Researcher: The site on the UPF0735 ACT domain-containing protein CA_C1234, from Clostridium acetobutylicum, combines greasy side chains, charged loops and a strand edge whose backbone can form hydrogen bonds. How does a minibinder cover the nonpolar surface while satisfying the polar groups around it?

The target sequence is: MEVVIKISTTEAKKYLLIDTSVLPDVFEEVIQVKELLRSAKVKDITEAVKKVGISRSTYYKYKDYVFNVSDGLKSQKVTISILIEHRRGTLSEVLDKLAQRCCNILTINQDIPINNTANVNITFDISGISGDVKNIVEELKKIKNVLKVEIVAME

The starting binder is: GEEERREAILRRLEEFADFNDWDMEELPGDRVLYRSRNGLLAFMVDIAGFRSPFDPIRMRPVPPEER

Modeller: All structures and binding effects here are computed, not measured. Initially, binder Ile57 and Met59, in strand 4, pair backbones with target Gln110 and Ile108. The binder's first helix lies against target Arg88, Leu91 and their neighbours, while binder Trp22, Leu41 and Phe43 gather around target Leu95. Each trial is compared with the reference, the best design so far.

Researcher: What does Arg12Tyr+Phe16Tyr do in the first helix?

Modeller: It ranks worse, so the start remains the reference. Binder Arg12 rests against target Ile112, which Tyr12 only grazes. Tyr16 gains a hydrogen bond to target Gln110 but loses phenylalanine's contact with target Leu91. The salt bridge from binder Asp18 to target Arg88 also goes. These losses may outweigh the new bond, though neither mutation can be blamed alone.

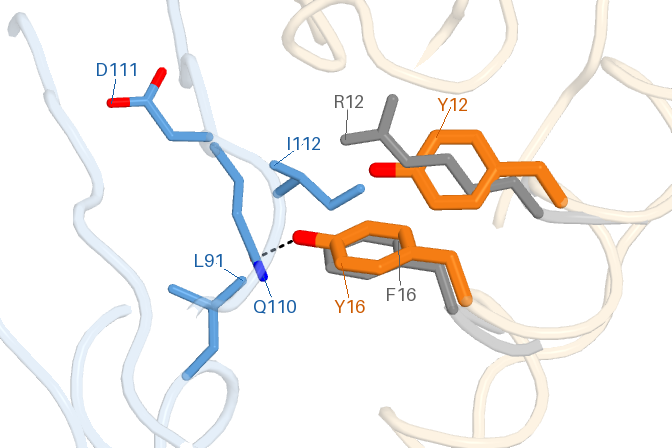
Arg12Tyr+Phe16Tyr near target Leu91, Gln110 and Ile112, with old side chains gray, new ones orange and target residues blue. Only one of the repeated predictions is pictured each time, with dashes for its possible hydrogen bonds; the text counts only contacts that most of the models share.

Researcher: And Pro56His, in the loop before strand 4?

Modeller: Predicted binding is probably weaker, and the mutation is not kept. Proline only brushes target Gln110 and Asp111, whereas histidine lies against target Asn109. That added contact does not explain the likely decline.

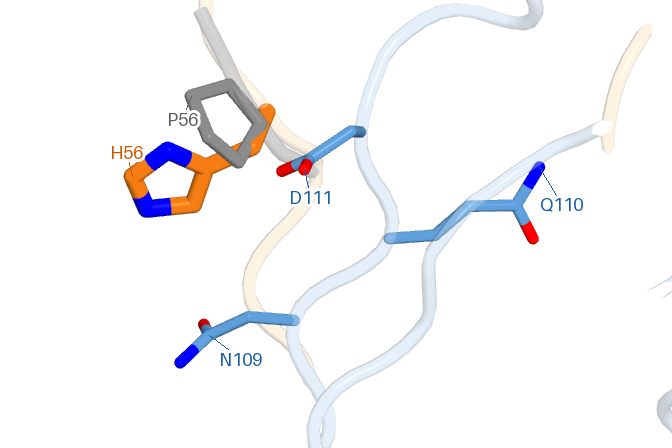
Pro56His beside target Asn109, Gln110 and Asp111.

Researcher: How does Phe16Trp+Phe43Leu fare?

Modeller: The pair ranks worse and is dropped. The larger Trp16 keeps target Leu91 and Gln110 and reaches target Ala118 and Val120. In strand 3, Leu43 holds target Ile108 but loses target Leu95. Among other shifts, binder Trp22 trades target Leu95 for Leu91, and binder Pro61 leaves target Leu106. Extra reach in one place apparently fails to repay disturbed packing elsewhere.

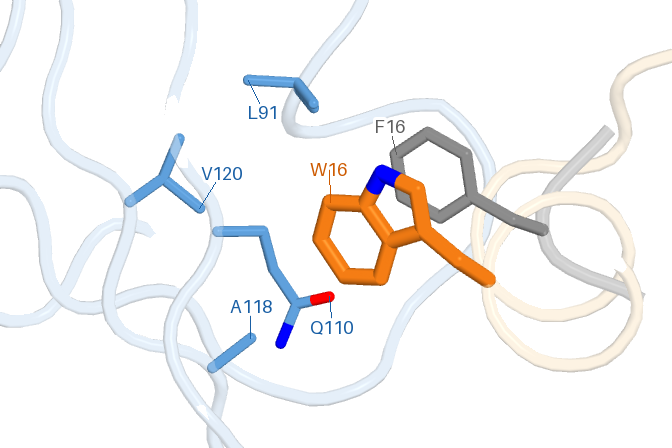
Phe16Trp among target Leu91, Gln110, Ala118 and Val120.

Researcher: What about Arg58His, in strand 4?

Modeller: Predicted binding is weaker, so arginine stays. Histidine retains the contact with target Asn109, adds a hydrogen bond to it and touches target Thr107. However, binder Asp18 loses its salt bridge and binder Phe54 leaves target Ile112, suggesting that the cost lies away from the mutation.

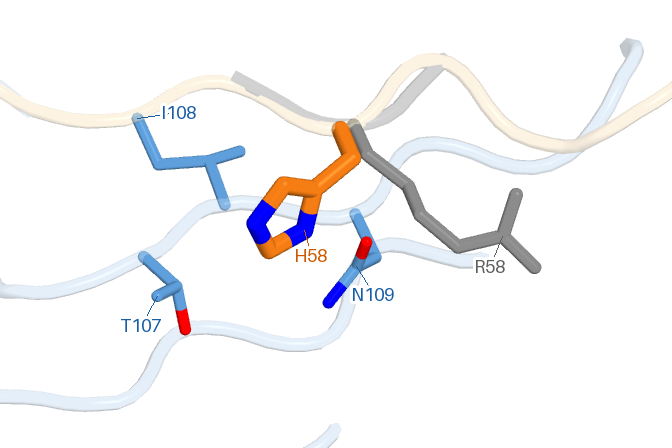
Arg58His alongside target Thr107, Ile108 and Asn109.

Researcher: What happens with Phe19Leu+Leu27Arg?

Modeller: This design ranks better and becomes the reference. In the helix, Leu19 covers target His86, Arg87 and Arg88 as phenylalanine does, and adds a backbone hydrogen bond with target Gly89. The smaller side chain may let the two backbones settle together. Binder position 27, in strand 1, has no lasting target contact with either residue. Leu19 therefore offers the visible explanation, but the trial does not separate the mutations.

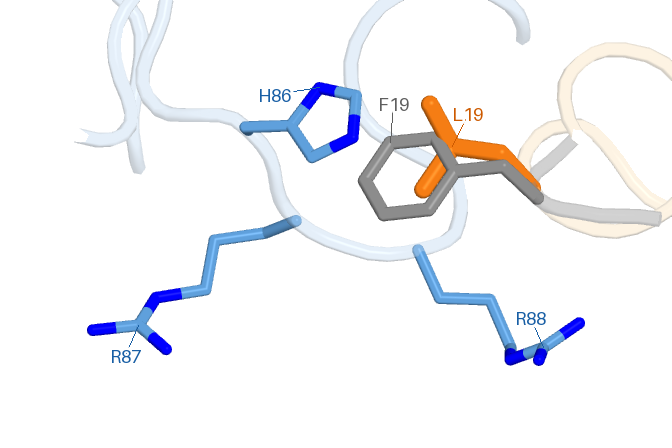
Phe19Leu against target His86, Arg87 and Arg88.

Researcher: Back in the loop, what does Pro56Ala do?

Modeller: It ranks slightly better and is carried forward. In the reference, proline rests against target Asp111, while alanine only skims target Gln110 and Asp111. Contacts do not account for the gain; removing proline's ring might let the loop relax.

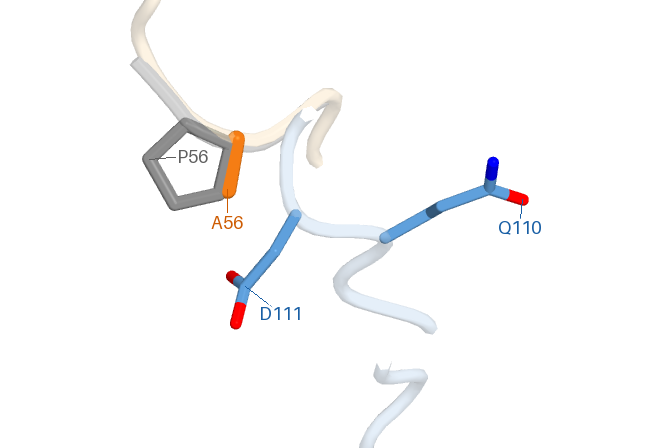
Pro56Ala near target Gln110 and Asp111.

Researcher: And Pro61Ala, in strand 4?

Modeller: Predicted binding is stronger, making this the new reference. Both residues touch target Leu106, but alanine also forms a backbone hydrogen bond with it. Proline lacks an amide hydrogen and restricts backbone shape, so replacing it plausibly lets the strand pairing extend.

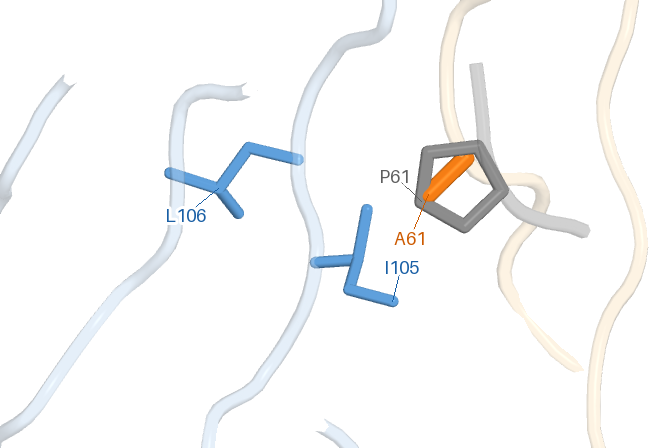
Pro61Ala beside target Ile105 and Leu106.

Researcher: How does Met59Gln fare in the same strand?

Modeller: It ranks worse, and methionine stays. Glutamine preserves both the backbone bond and the packing with target Ile108, but a polar amide probably suits that greasy neighbour less well. Elsewhere, binder Val62 and Pro63 meet target Ala40 and Ser39, while binder Arg31 approaches target Lys43, a potentially repulsive pairing of positive charges.

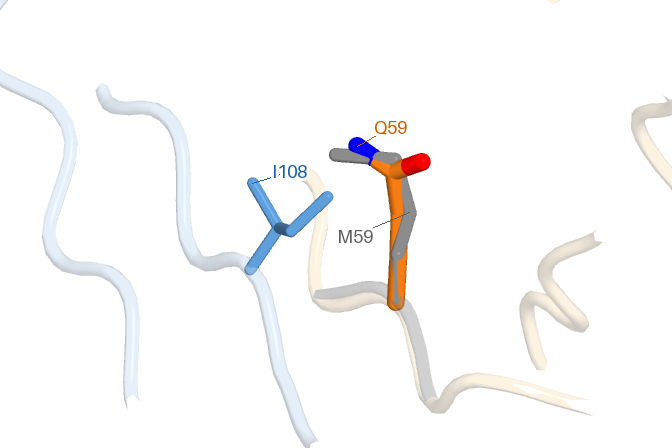
Met59Gln at target Ile108, with the old binder overlaid on the new pose.

Researcher: What comes of the loop mutation Leu41Trp?

Modeller: Predicted binding is about the same, so the reference stands. Leucine touches target Leu95, while tryptophan also spreads over target Ser92 and Asp96. Binder Leu40 and Trp22 gain contacts too. Covering more of this target helix brings no evident benefit.

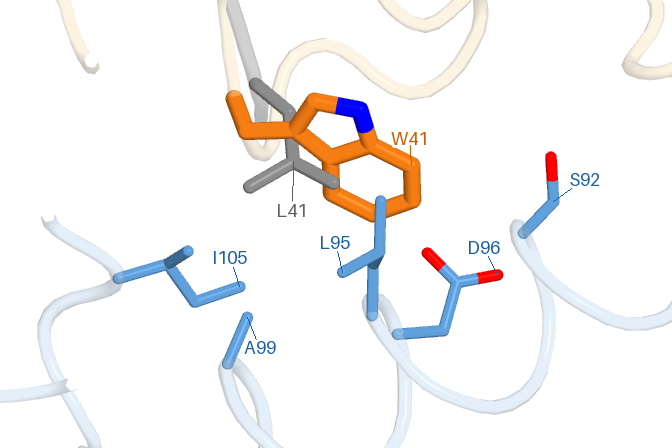
Leu41Trp near target Ser92, Leu95, Asp96 and Ala99.

Researcher: And Ala48Arg+Phe54Asp, both in loops?

Modeller: The ranking hardly moves, and neither is kept. Binder position 48 makes no consistent target contact before or after. Asp54 still lies against target Ile112, as phenylalanine does, which suggests that this contact does not require an aromatic ring.

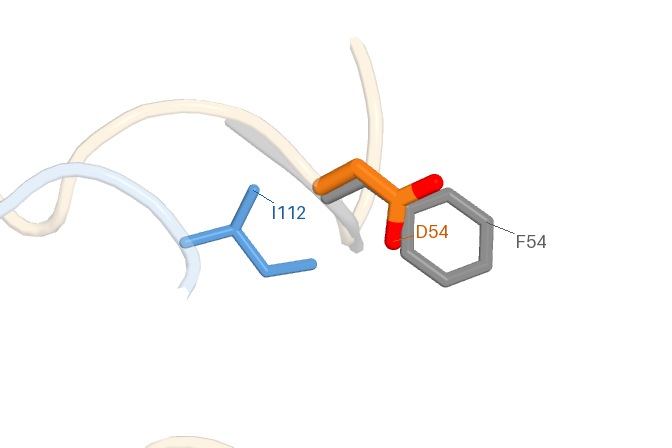
Phe54Asp next to target Ile112.

Researcher: What does Phe16Gln+Ile57Val do?

Modeller: It ranks about level, leaving the reference unchanged. Gln16 exchanges packing against target Leu91 and Gln110 for a hydrogen bond to the latter, perhaps an even trade. Val57 keeps isoleucine's backbone bond with target Gln110, as is reasonable for another branched residue suited to strands.

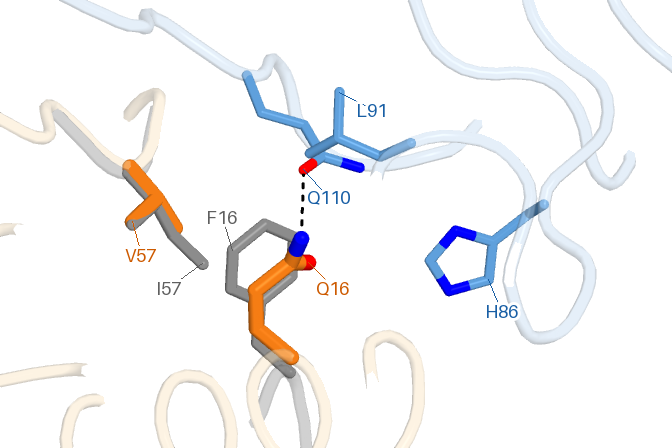
Phe16Gln+Ile57Val with target His86, Leu91 and Gln110.

Researcher: What about Trp22Ser, in the loop after the helix?

Modeller: Predicted binding is essentially unchanged, and tryptophan is retained. Serine gives up target Leu95 and only grazes target Ser92; binder Leu41 and Phe43 lose that leucine too. Meanwhile, salt bridges appear from binder Asp21 to target Arg88 and from binder Arg37 to target Glu93. These may compensate for the lost nonpolar packing.

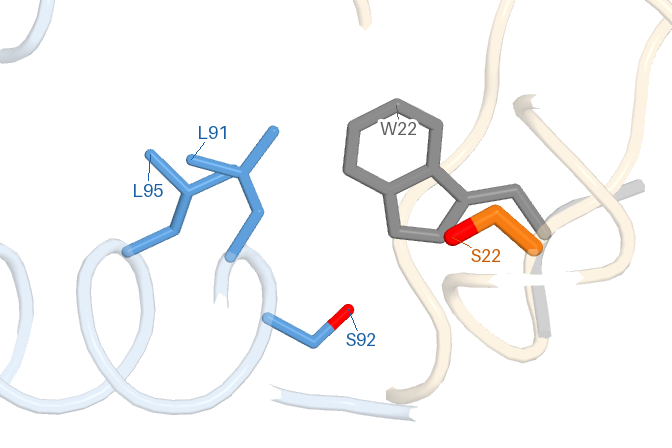
Trp22Ser near target Leu91, Ser92 and Leu95.

Researcher: How does Ala56Asn+Arg60Ile compare?

Modeller: It ranks worse and is set aside. Unlike alanine, Asn56 hydrogen-bonds to target Asn109 and Asp111, while binder position 60, in strand 4, hardly reaches the target either way. The helix loses contacts, however: binder Arg12 leaves target Ile112, and target Arg88 loses both its salt bridge to binder Asp18 and its packing with binder Leu19. That may outweigh the gains, though either mutation could be responsible.

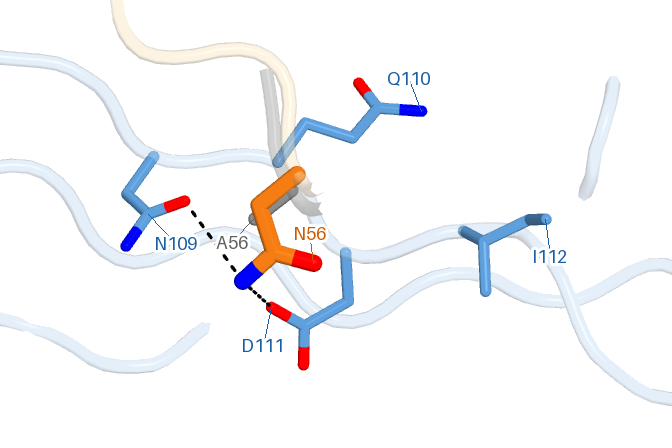
Ala56Asn beside target Asn109, Gln110, Asp111 and Ile112.

Researcher: And Ala56Lys?

Modeller: It ranks about the same, so alanine stays. Lysine reaches target Asp111, which alanine only skims, and forms a salt bridge. Binder Asp18 loses its own bridge and binder Arg58 leaves target Asn109, so the changes may cancel.

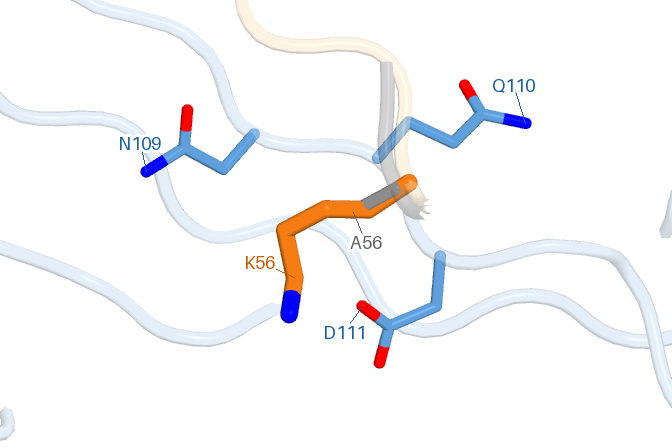
Ala56Lys with target Asn109, Gln110 and Asp111.

Researcher: Which design is best overall?

Modeller: The one carrying Phe19Leu+Leu27Arg+Pro56Ala+Pro61Ala. It ranks far better than the start, and its interface is predicted with confidence.

Its sequence is: GEEERREAILRRLEEFADLNDWDMEERPGDRVLYRSRNGLLAFMVDIAGFRSPFDAIRMRAVPPEER

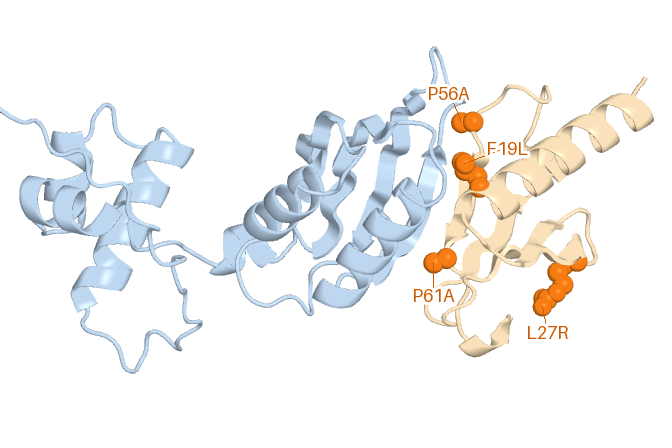
The whole final complex, with the target pale blue, the binder pale orange and side chains that differ from the start as orange spheres.

Researcher: What does this target want from a binder?

Modeller: The predictions favor backbone pairing: binder positions 57, 59 and 61 against target Gln110, Ile108 and Leu106. They prefer alanine to proline at 61, nonpolar methionine to glutamine at 59, and arginine to histidine at 58. Isoleucine or valine appears acceptable at 57, and alanine or lysine at 56.

In the helix, they favor Leu19, tested only alongside Arg27, with its backbone bonded to target Gly89. The bridge from binder Asp18 to target Arg88 seems worth preserving, since several lower-ranking designs lose it. Binder Phe16 and Phe43 supply nonpolar packing, although a design with glutamine at 16 ranks level, and loop positions 22, 41 and 54 appear tolerant.

The predictions discourage the combinations carrying tyrosine or tryptophan at 16, Ala56Asn+Arg60Ile, and probably histidine at 56. Overall, they favor completing backbone hydrogen bonds while preserving existing contacts over simply adding side-chain contacts.